Nanobody design against a glycolipid transfer protein domain

A tryptophan on a target helix, lying against several aromatic side chains of the starting nanobody, is the landmark of this site. The target is a glycolipid transfer protein domain-containing protein from asterids. All structures and binding outcomes here come from computation, with none measured in an experiment.

Target sequence: MCTSIFPKRLENKYLSNPSEFNHLYSMVQAEIEAKTAKASSSCTNGLLWLTRAMDFLVELFRNLLEHQDWTMSQACSDSYGKTLKKWHGWLASSSFTVAMKLAPDRKKFLDVIGGTGDANLDIEKFCTNFSPFLEENHNFLASVGMDDLKAS

Starting nanobody: DVQLVESGGGLVQPGGSLRLSCAASGRTSSRTAIGWFRQAPGKAREFVVAIFGDIVIPDAVSLEGRFTISRDNAKNTVYLQINSLRPEDTAVYYCASFEIILHLLNLSGESEVYWGQGTLVTVSS

Structure prediction before any mutation:
């Protein structure tokens, strides 16, 4: 789930220009120069974890498209293992275990995101549109040494 | 605001069994899990297993089948059954109470962990 916390952190940091995405990388650079980028409340930390959460979501959706015979639990577990698990300690891993067992089954999930339309088409567009942005975010974070941080 | 009291530790022979108890009291929420950790001498404290409602949350060690967690809601008590004890299981075992984080995107957030005082398990060689 993309959190509303990430947009609020960015908006609070800028105060007056929440719509301009290029300012996001400038805020990260400023935090690096101020040596505040690794703080849990930083915009850098927010960008990192949002990017990683979107990695999970894109991979989950790809699993649902490519493996029509997988359950939601199988799709989530495969995506988690490829994206988030290596960054998590015992608390986050425990929380994922609970979330997976409480998640709706595949049909219910697809009904919610598809509404009255074609869920598979919407998922395909999401994966195609967002993967380049995630790659760009990872490239930027790596260029400033911030893409390998684990949960603090 | 949560108090945890462990009991059931002691000296056992390799291959034996023990049941640890964790009596909980105080305020909890619908997101509260109770779990077991252990700390061997000179080692970091490590997660063993937890329970959240009826959901068991294992670690790799507990998946070997030697550690079984259960709960008695009437007594507000969580149990850890340890079978086929080995010398490497020698540790102080801690009960812990913590909140499950269901907003996975906000995993930089902290959850307060309440610890018991621990109960020593010694497996003689």
């Amino acid at each position: 789930m993309c959190t509303s916390i990430f947009p609020k952190r960015l908006e609070n940091k800028y105060l007056s220009n929440p719509s301009e995405f290029n300012h996001l990388y400038s805020m990260v650079q400023a935090e690096i120069e101020a040596k505040t980028a690794k703080a849990s409340s930083s915009c850098t930390n927010g960008l990192l974890w949002l990017t990683r959460a979107m990695d999970f979501l894109v991979e989950l959706f790809r699993n649902l498209l490519e493996h029509q015979d997988w359950t939601m639990s199988q799709a989530c577990s495969d995506s988690y293992g490829k994206t988030l698990k290596k960054w998590h300690g015992w608390l986050a891993s425990s929380s994922f275990t609970v979330a997976m067992k409480l998640a709706p089954d595949r049909k219910k999930f697809l009904d919610v995101i598809g509404g009255t339309g074609d869920a598979n088409l919407d998922i395909e567009k999401f994966c195609t549109n967002f993967s380049p942005f995630l790659e760009e975010n990872h490239n930027f974070l790596a260029s400033v040494g911030m893409d390998d941080l684990k949960a603090s | 605001d949560v108090q945890l009291v462990e009991s059931g530790g002691g000296l056992v022979q390799p291959g034996g069994s023990l049941r640890l108890s964790c009596a909980a009291s105080g305020r909890t929420s619908s997101r509260t899990a109770i779990g077991w950790f252990r700390q061997a001498p000179g080692k970091a404290r490590e997660f063993v297993v937890a329970i959240f409602g009826d959901i068991v949350i294992p670690d790799a060690v507990s998946l070997e089948g030697r550690f079984t967690i259960s709960r008695d809601n009437a007594k507000n008590t969580v149990y850890l059954q340890i079978n086929s004890l080995r010398p490497e299981d020698t540790a102080v075992y801690y009960c812990a109470s913590f909140e499950i984080i269901l907003h996975l995107l906000n995993l930089s957030g902290e959850s307060e962990v309440y610890w018991g005082q621990g109960t020593l398990v010694t497996v003689s060689s």

Numbering runs sequentially along each chain rather than following an antibody scheme. The tryptophan is target Trp90, touched by the binder's framework Phe37 and Phe47 and by CDR3 Phe98 and Val113. CDR2 covers the area around target Val98, while CDR3 also reaches target Leu91, Ser95 and Trp49. Each candidate edits the parent, meaning the best design so far, and is compared with it.

Candidate 1. Asn106→Pro in CDR3 is expected to leave affinity about the same. The asparagine only grazes target Thr3, whereas the proline ring rests against target Trp49. Meanwhile, binder Leu107 loses contact with target His88, so one contact may simply offset another. The parent stays.

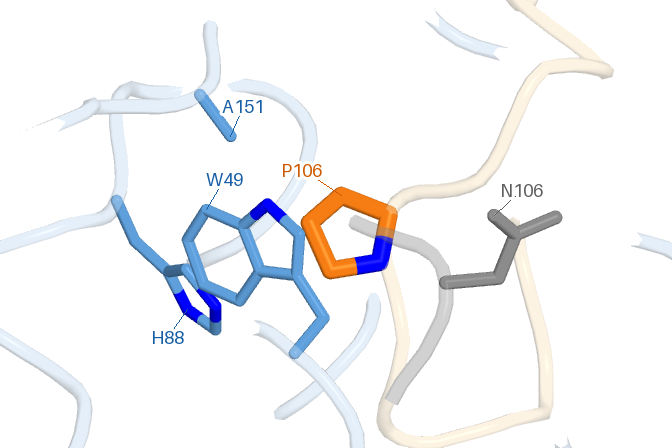
Asn106→Pro near target Trp49, His88 and Ala151, with the old binder overlaid on the new pose, the old side chain gray, the new one orange and target residues blue. Throughout, dashed lines are the polar contacts of just the one model drawn; some don't hold up in repeat predictions, and the text doesn't count them.

Candidate 2. Phe98→Tyr/Asn106→Pro, both in CDR3, is expected to enhance affinity. Tyrosine keeps the phenylalanine's contacts with target Trp90 and Leu91, and also packs against and hydrogen-bonds to target Ser94. Pro106 only brushes target His88 and Ala92, and binder Ile100 and Leu107 lose target Ser94 and His88, respectively. Since the proline alone made little difference, the gain probably comes from adding a hydroxyl while preserving the aromatic ring. Both edits carry forward.

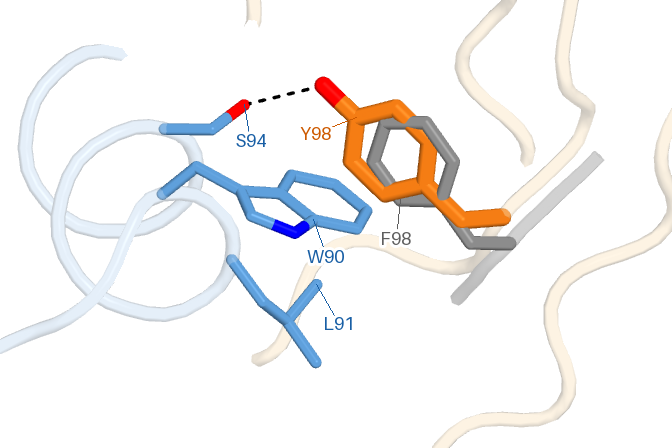
Phe98→Tyr with target Trp90, Leu91 and Ser94.

Candidate 3. With Gly53→Arg in CDR2, predicted affinity hardly moves. Neither residue makes a lasting target contact, so the added charge appears to have no partner. Nearby binder Ile55 loses target Val98 at no evident cost. The edit is dropped.

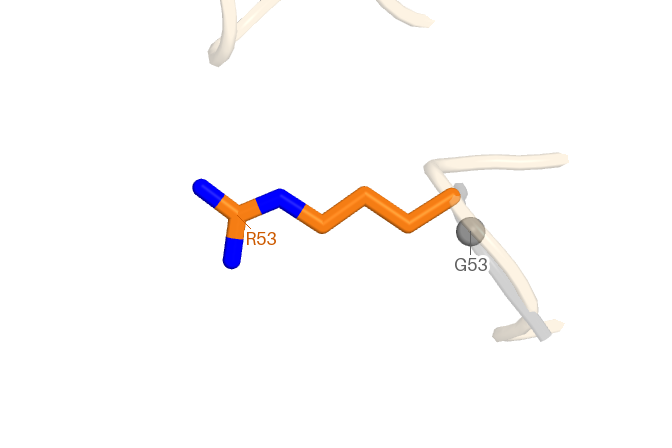
Gly53→Arg, with no target residue close enough to be drawn.

Candidate 4. No real change in affinity is expected from Phe52→Tyr/Leu107→Pro. In CDR2, tyrosine lies against target Val98 just as phenylalanine does. In CDR3, proline replaces a leucine that has no stable contact, but merely skims target His88, Ala92 and Ala151. The interface gains little, and the parent is retained.

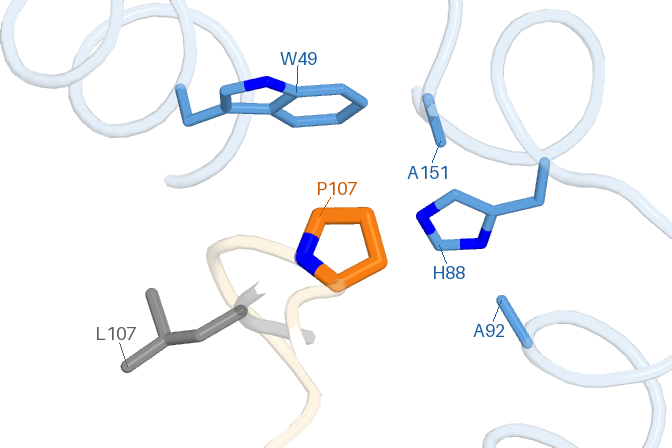
Leu107→Pro with target Trp49, His88, Ala92 and Ala151.

Candidate 5. Val56→Tyr/Tyr98→Ser is expected to reduce affinity sharply. In the parent, CDR2 Val56 only grazes target Lys101, while Tyr98 engages target Trp90, Leu91 and Ser94. The candidate yields no reliable pose from which to read new contacts. Serine keeps a hydroxyl but lacks the ring's reach and surface, making it the likelier cause, though the edits are not separated. Neither is kept.

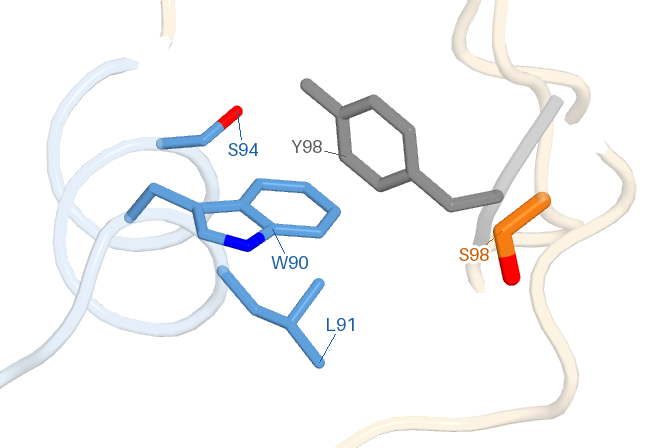
Tyr98→Ser, overlaid on the parent's pose, with target Trp90, Leu91 and Ser94.

Candidate 6. A large loss of affinity is predicted for Ile100→Asn in CDR3. The isoleucine sits against target Ser95 and Val98, and with asparagine the binder can no longer be placed with confidence. The two side chains are similar in size, which suggests that this spot needs a nonpolar surface: an amide is costly to bury without hydrogen-bond partners. The parent stands.

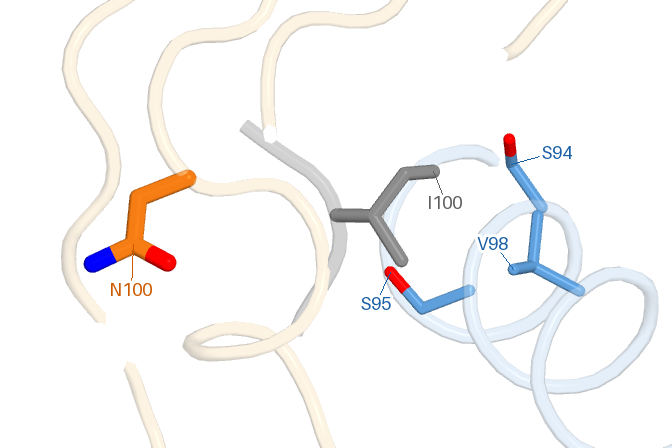
Ile100→Asn, overlaid on the parent's pose, with target Ser94, Ser95 and Val98.

Candidate 7. Two CDR3 prolines, Glu99→Pro/Leu107→Pro, are expected to enhance affinity. Position 99 stays in faint contact with target Leu91 and Ser95, but Pro107 now nestles against target Leu91 and Ala92, where leucine had no steady hold. Binder Pro106 gains target Ala151 and framework Trp115 gains target Trp90, while binder Ile55 loses target Val98. Proline restricts the backbone, so the pair may hold the loop in a shape that fits. Pro107 brought no gain alongside Tyr52 in candidate 4, but Pro99 is untested alone, so credit stays with the pair. This becomes the parent.

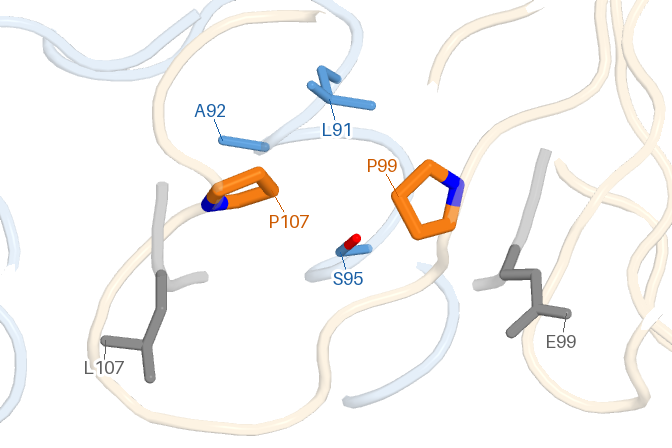
Glu99→Pro/Leu107→Pro with target Leu91, Ala92 and Ser95.

Candidate 8. Phe52→Thr/Pro106→Gln is expected to reduce affinity. The smaller threonine still touches target Val98. Gln106 keeps the proline's contact with target Trp49 and hydrogen-bonds to target Asn45, but gives up target Ala151. Its binder neighbours Leu105 and Pro107 lose target Trp49 and Leu91, respectively. The new bond seems not to repay the lost packing, although either edit could be responsible. Both are discarded.

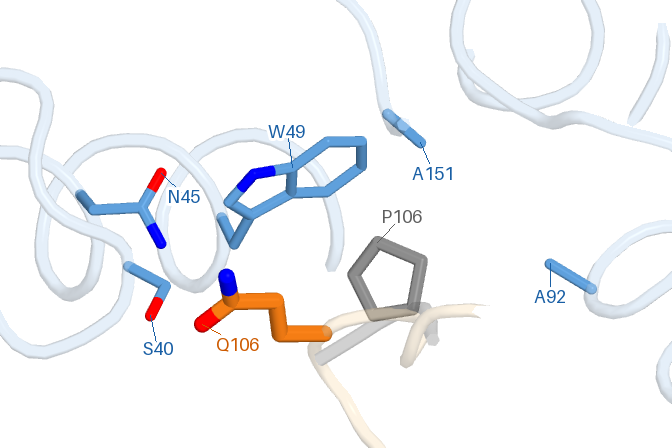
Pro106→Gln with target Ser40, Asn45, Trp49, Ala92 and Ala151.

Candidate 9. Predicted affinity falls with Phe52→His/Pro106→Ser. Histidine maintains contact with target Val98, while Ser106 only brushes target Asn45 and Trp49. Binder Leu105 and Pro107 lose the same contacts as in candidate 8. The repetition suggests that Pro106 supports its neighbours in this parent, though both candidates also put a more polar residue at 52. The parent is unchanged.

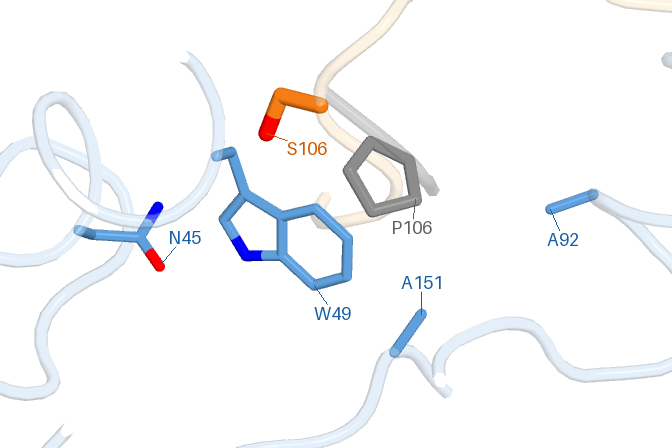
Pro106→Ser with target Asn45, Trp49, Ala92 and Ala151.

Candidate 10. Val56→Arg/Tyr98→Asp is expected to reduce affinity greatly. In this parent, Val56 hydrogen-bonds through the backbone to target Lys101, and Tyr98 retains its three partners. No dependable pose emerges for the candidate. Aspartate would put a short, charged group against nonpolar target Trp90 and Leu91, and arginine would bring like charge near target Lys101. Either could hurt, and neither is kept.

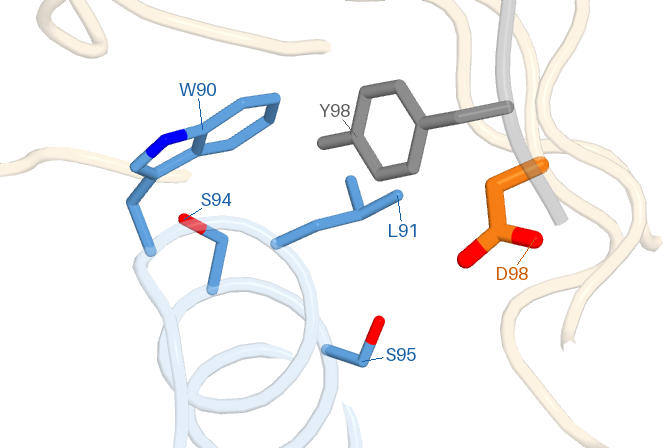
Tyr98→Asp with target Trp90, Leu91, Ser94 and Ser95.

Candidate 11. For Pro107→Trp, the expectation is reduced affinity. Proline fits against target Leu91 and Ala92, whereas tryptophan finds no stable contact, and binder Pro106 loses target Ala151. Binder Glu110 gains packing and a hydrogen bond with target Ser152, apparently without making up the loss. The bulky ring may be hard to accommodate in this part of the loop. The parent remains.

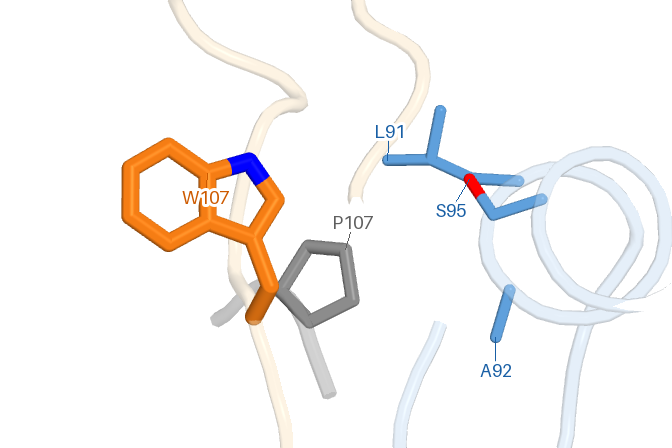
Pro107→Trp with target Leu91, Ala92 and Ser95.

Candidate 12. A steep drop in affinity is expected from Tyr98→Arg/Leu104→Thr in CDR3, and the pose becomes uncertain. The parent's Leu104 only lightly touches target Trp49, Leu50 and Ala53, so Tyr98 has more to lose. Serine, aspartate and arginine at 98 all accompany large predicted losses. This points to a need for the aromatic ring, although each came with a second edit. The candidate is set aside.

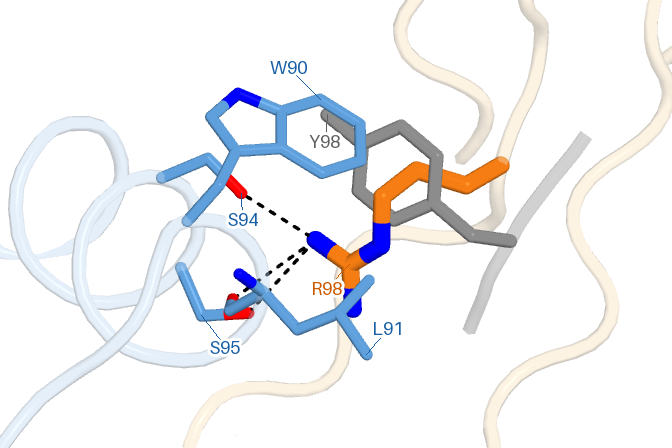
Tyr98→Arg with target Trp90, Leu91, Ser94 and Ser95.

Candidate 13. His103→Ser/Pro107→Ser in CDR3 leaves expected affinity roughly level. Position 103 has no lasting target contact with either residue. Ser107 gives up the proline's packing on target Leu91 and Ala92, while binder Glu110 gains target Ser152, as in candidate 11. This time binder Pro106 keeps target Ala151. Proline thus seems dispensable at 107, with a small replacement perhaps easier to fit than tryptophan, though Ser103 could contribute. The parent is kept.

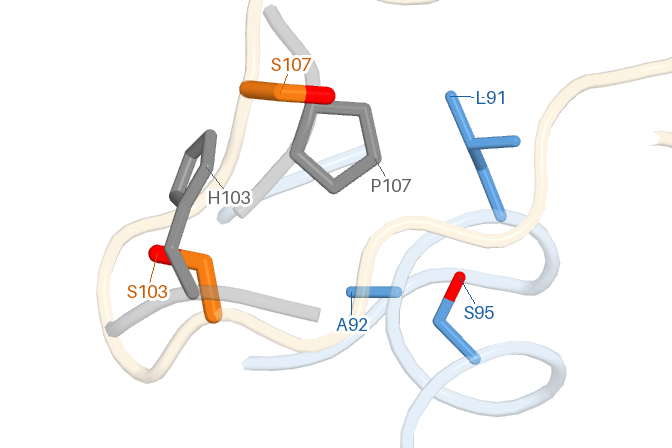
His103→Ser/Pro107→Ser with target Leu91, Ala92 and Ser95.

Candidate 14. Gly109→Ser in CDR3 is expected to enhance affinity. Glycine only skims target Leu91 and Ser152. With serine, binder residues 107, 108 and 109 all form backbone-mediated hydrogen bonds to Ser152, the target's last residue, with Pro107 bonding backbone to backbone. Binder Leu104 gains target Trp49, while binder Phe47 and Leu102 lose target Trp90 and Val98, respectively. Serine is less flexible than glycine and may settle the loop against the chain end. The edit carries forward.

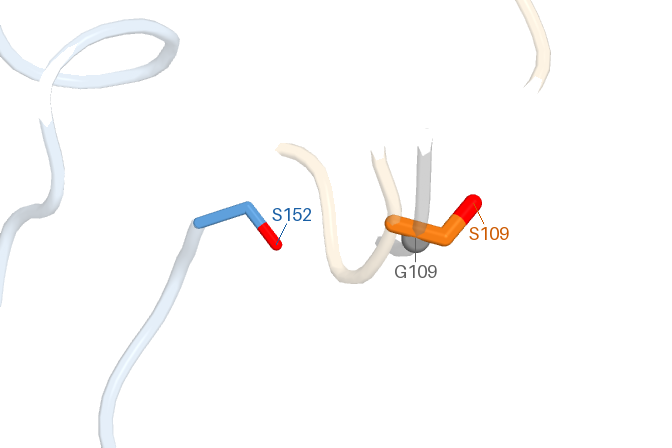
Gly109→Ser with target Ser152.

Candidate 15. Ile57→Trp in CDR2 is expected to reduce affinity substantially. Tryptophan touches the same target residues as isoleucine, Ser94, Thr97 and Val98, but the pose shifts. Binder Asp59 gains a salt bridge to target Lys101, while binder Leu104 loses target Trp49 and Leu50, and Pro107 loses its backbone bond to target Ser152. The larger ring probably displaces the nanobody enough to loosen CDR3. The edit is not kept.

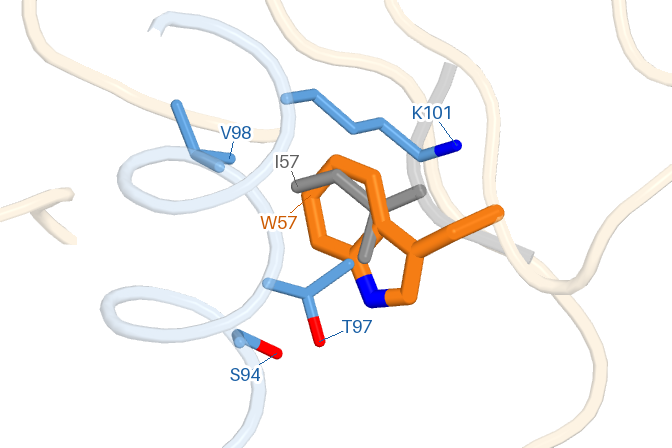
Ile57→Trp with target Ser94, Thr97, Val98 and Lys101.

The best design overall is candidate 14, carrying Phe98→Tyr/Glu99→Pro/Asn106→Pro/Leu107→Pro/Gly109→Ser. Its interface is modelled with confidence, and its expected affinity is far above that of the start.

Final nanobody: DVQLVESGGGLVQPGGSLRLSCAASGRTSSRTAIGWFRQAPGKAREFVVAIFGDIVIPDAVSLEGRFTISRDNAKNTVYLQINSLRPEDTAVYYCASYPIILHLLPPSSESEVYWGQGTLVTVSS

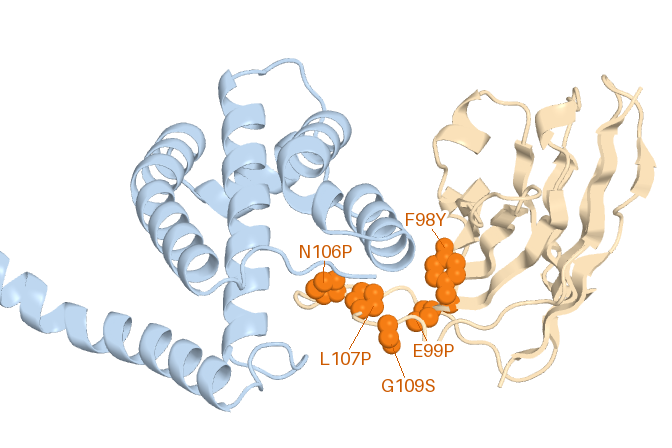
The whole final complex, with the target pale blue, the binder pale orange and side chains that differ from the start shown as orange spheres.

The predictions favor a binder that surrounds target Trp90 and Leu91 with mostly aromatic and nonpolar side chains, notably a tyrosine at 98 that also hydrogen-bonds to target Ser94. Along the same helix, they favor nonpolar Ile100 and modestly sized Ile57 against target Val98, with Phe52 alongside. Binder Leu104, Leu105 and Pro106 cover target Trp49, while prolines at 99 and 107 and serine at 109 appear to shape CDR3 so that it reaches target Ser152. They disfavor small or charged residues at 98, a polar amide at 100, tryptophan at 57 or 107, and polar replacements at 52 and 106 together. A new hydrogen bond or salt bridge seems a poor trade when it costs established packing.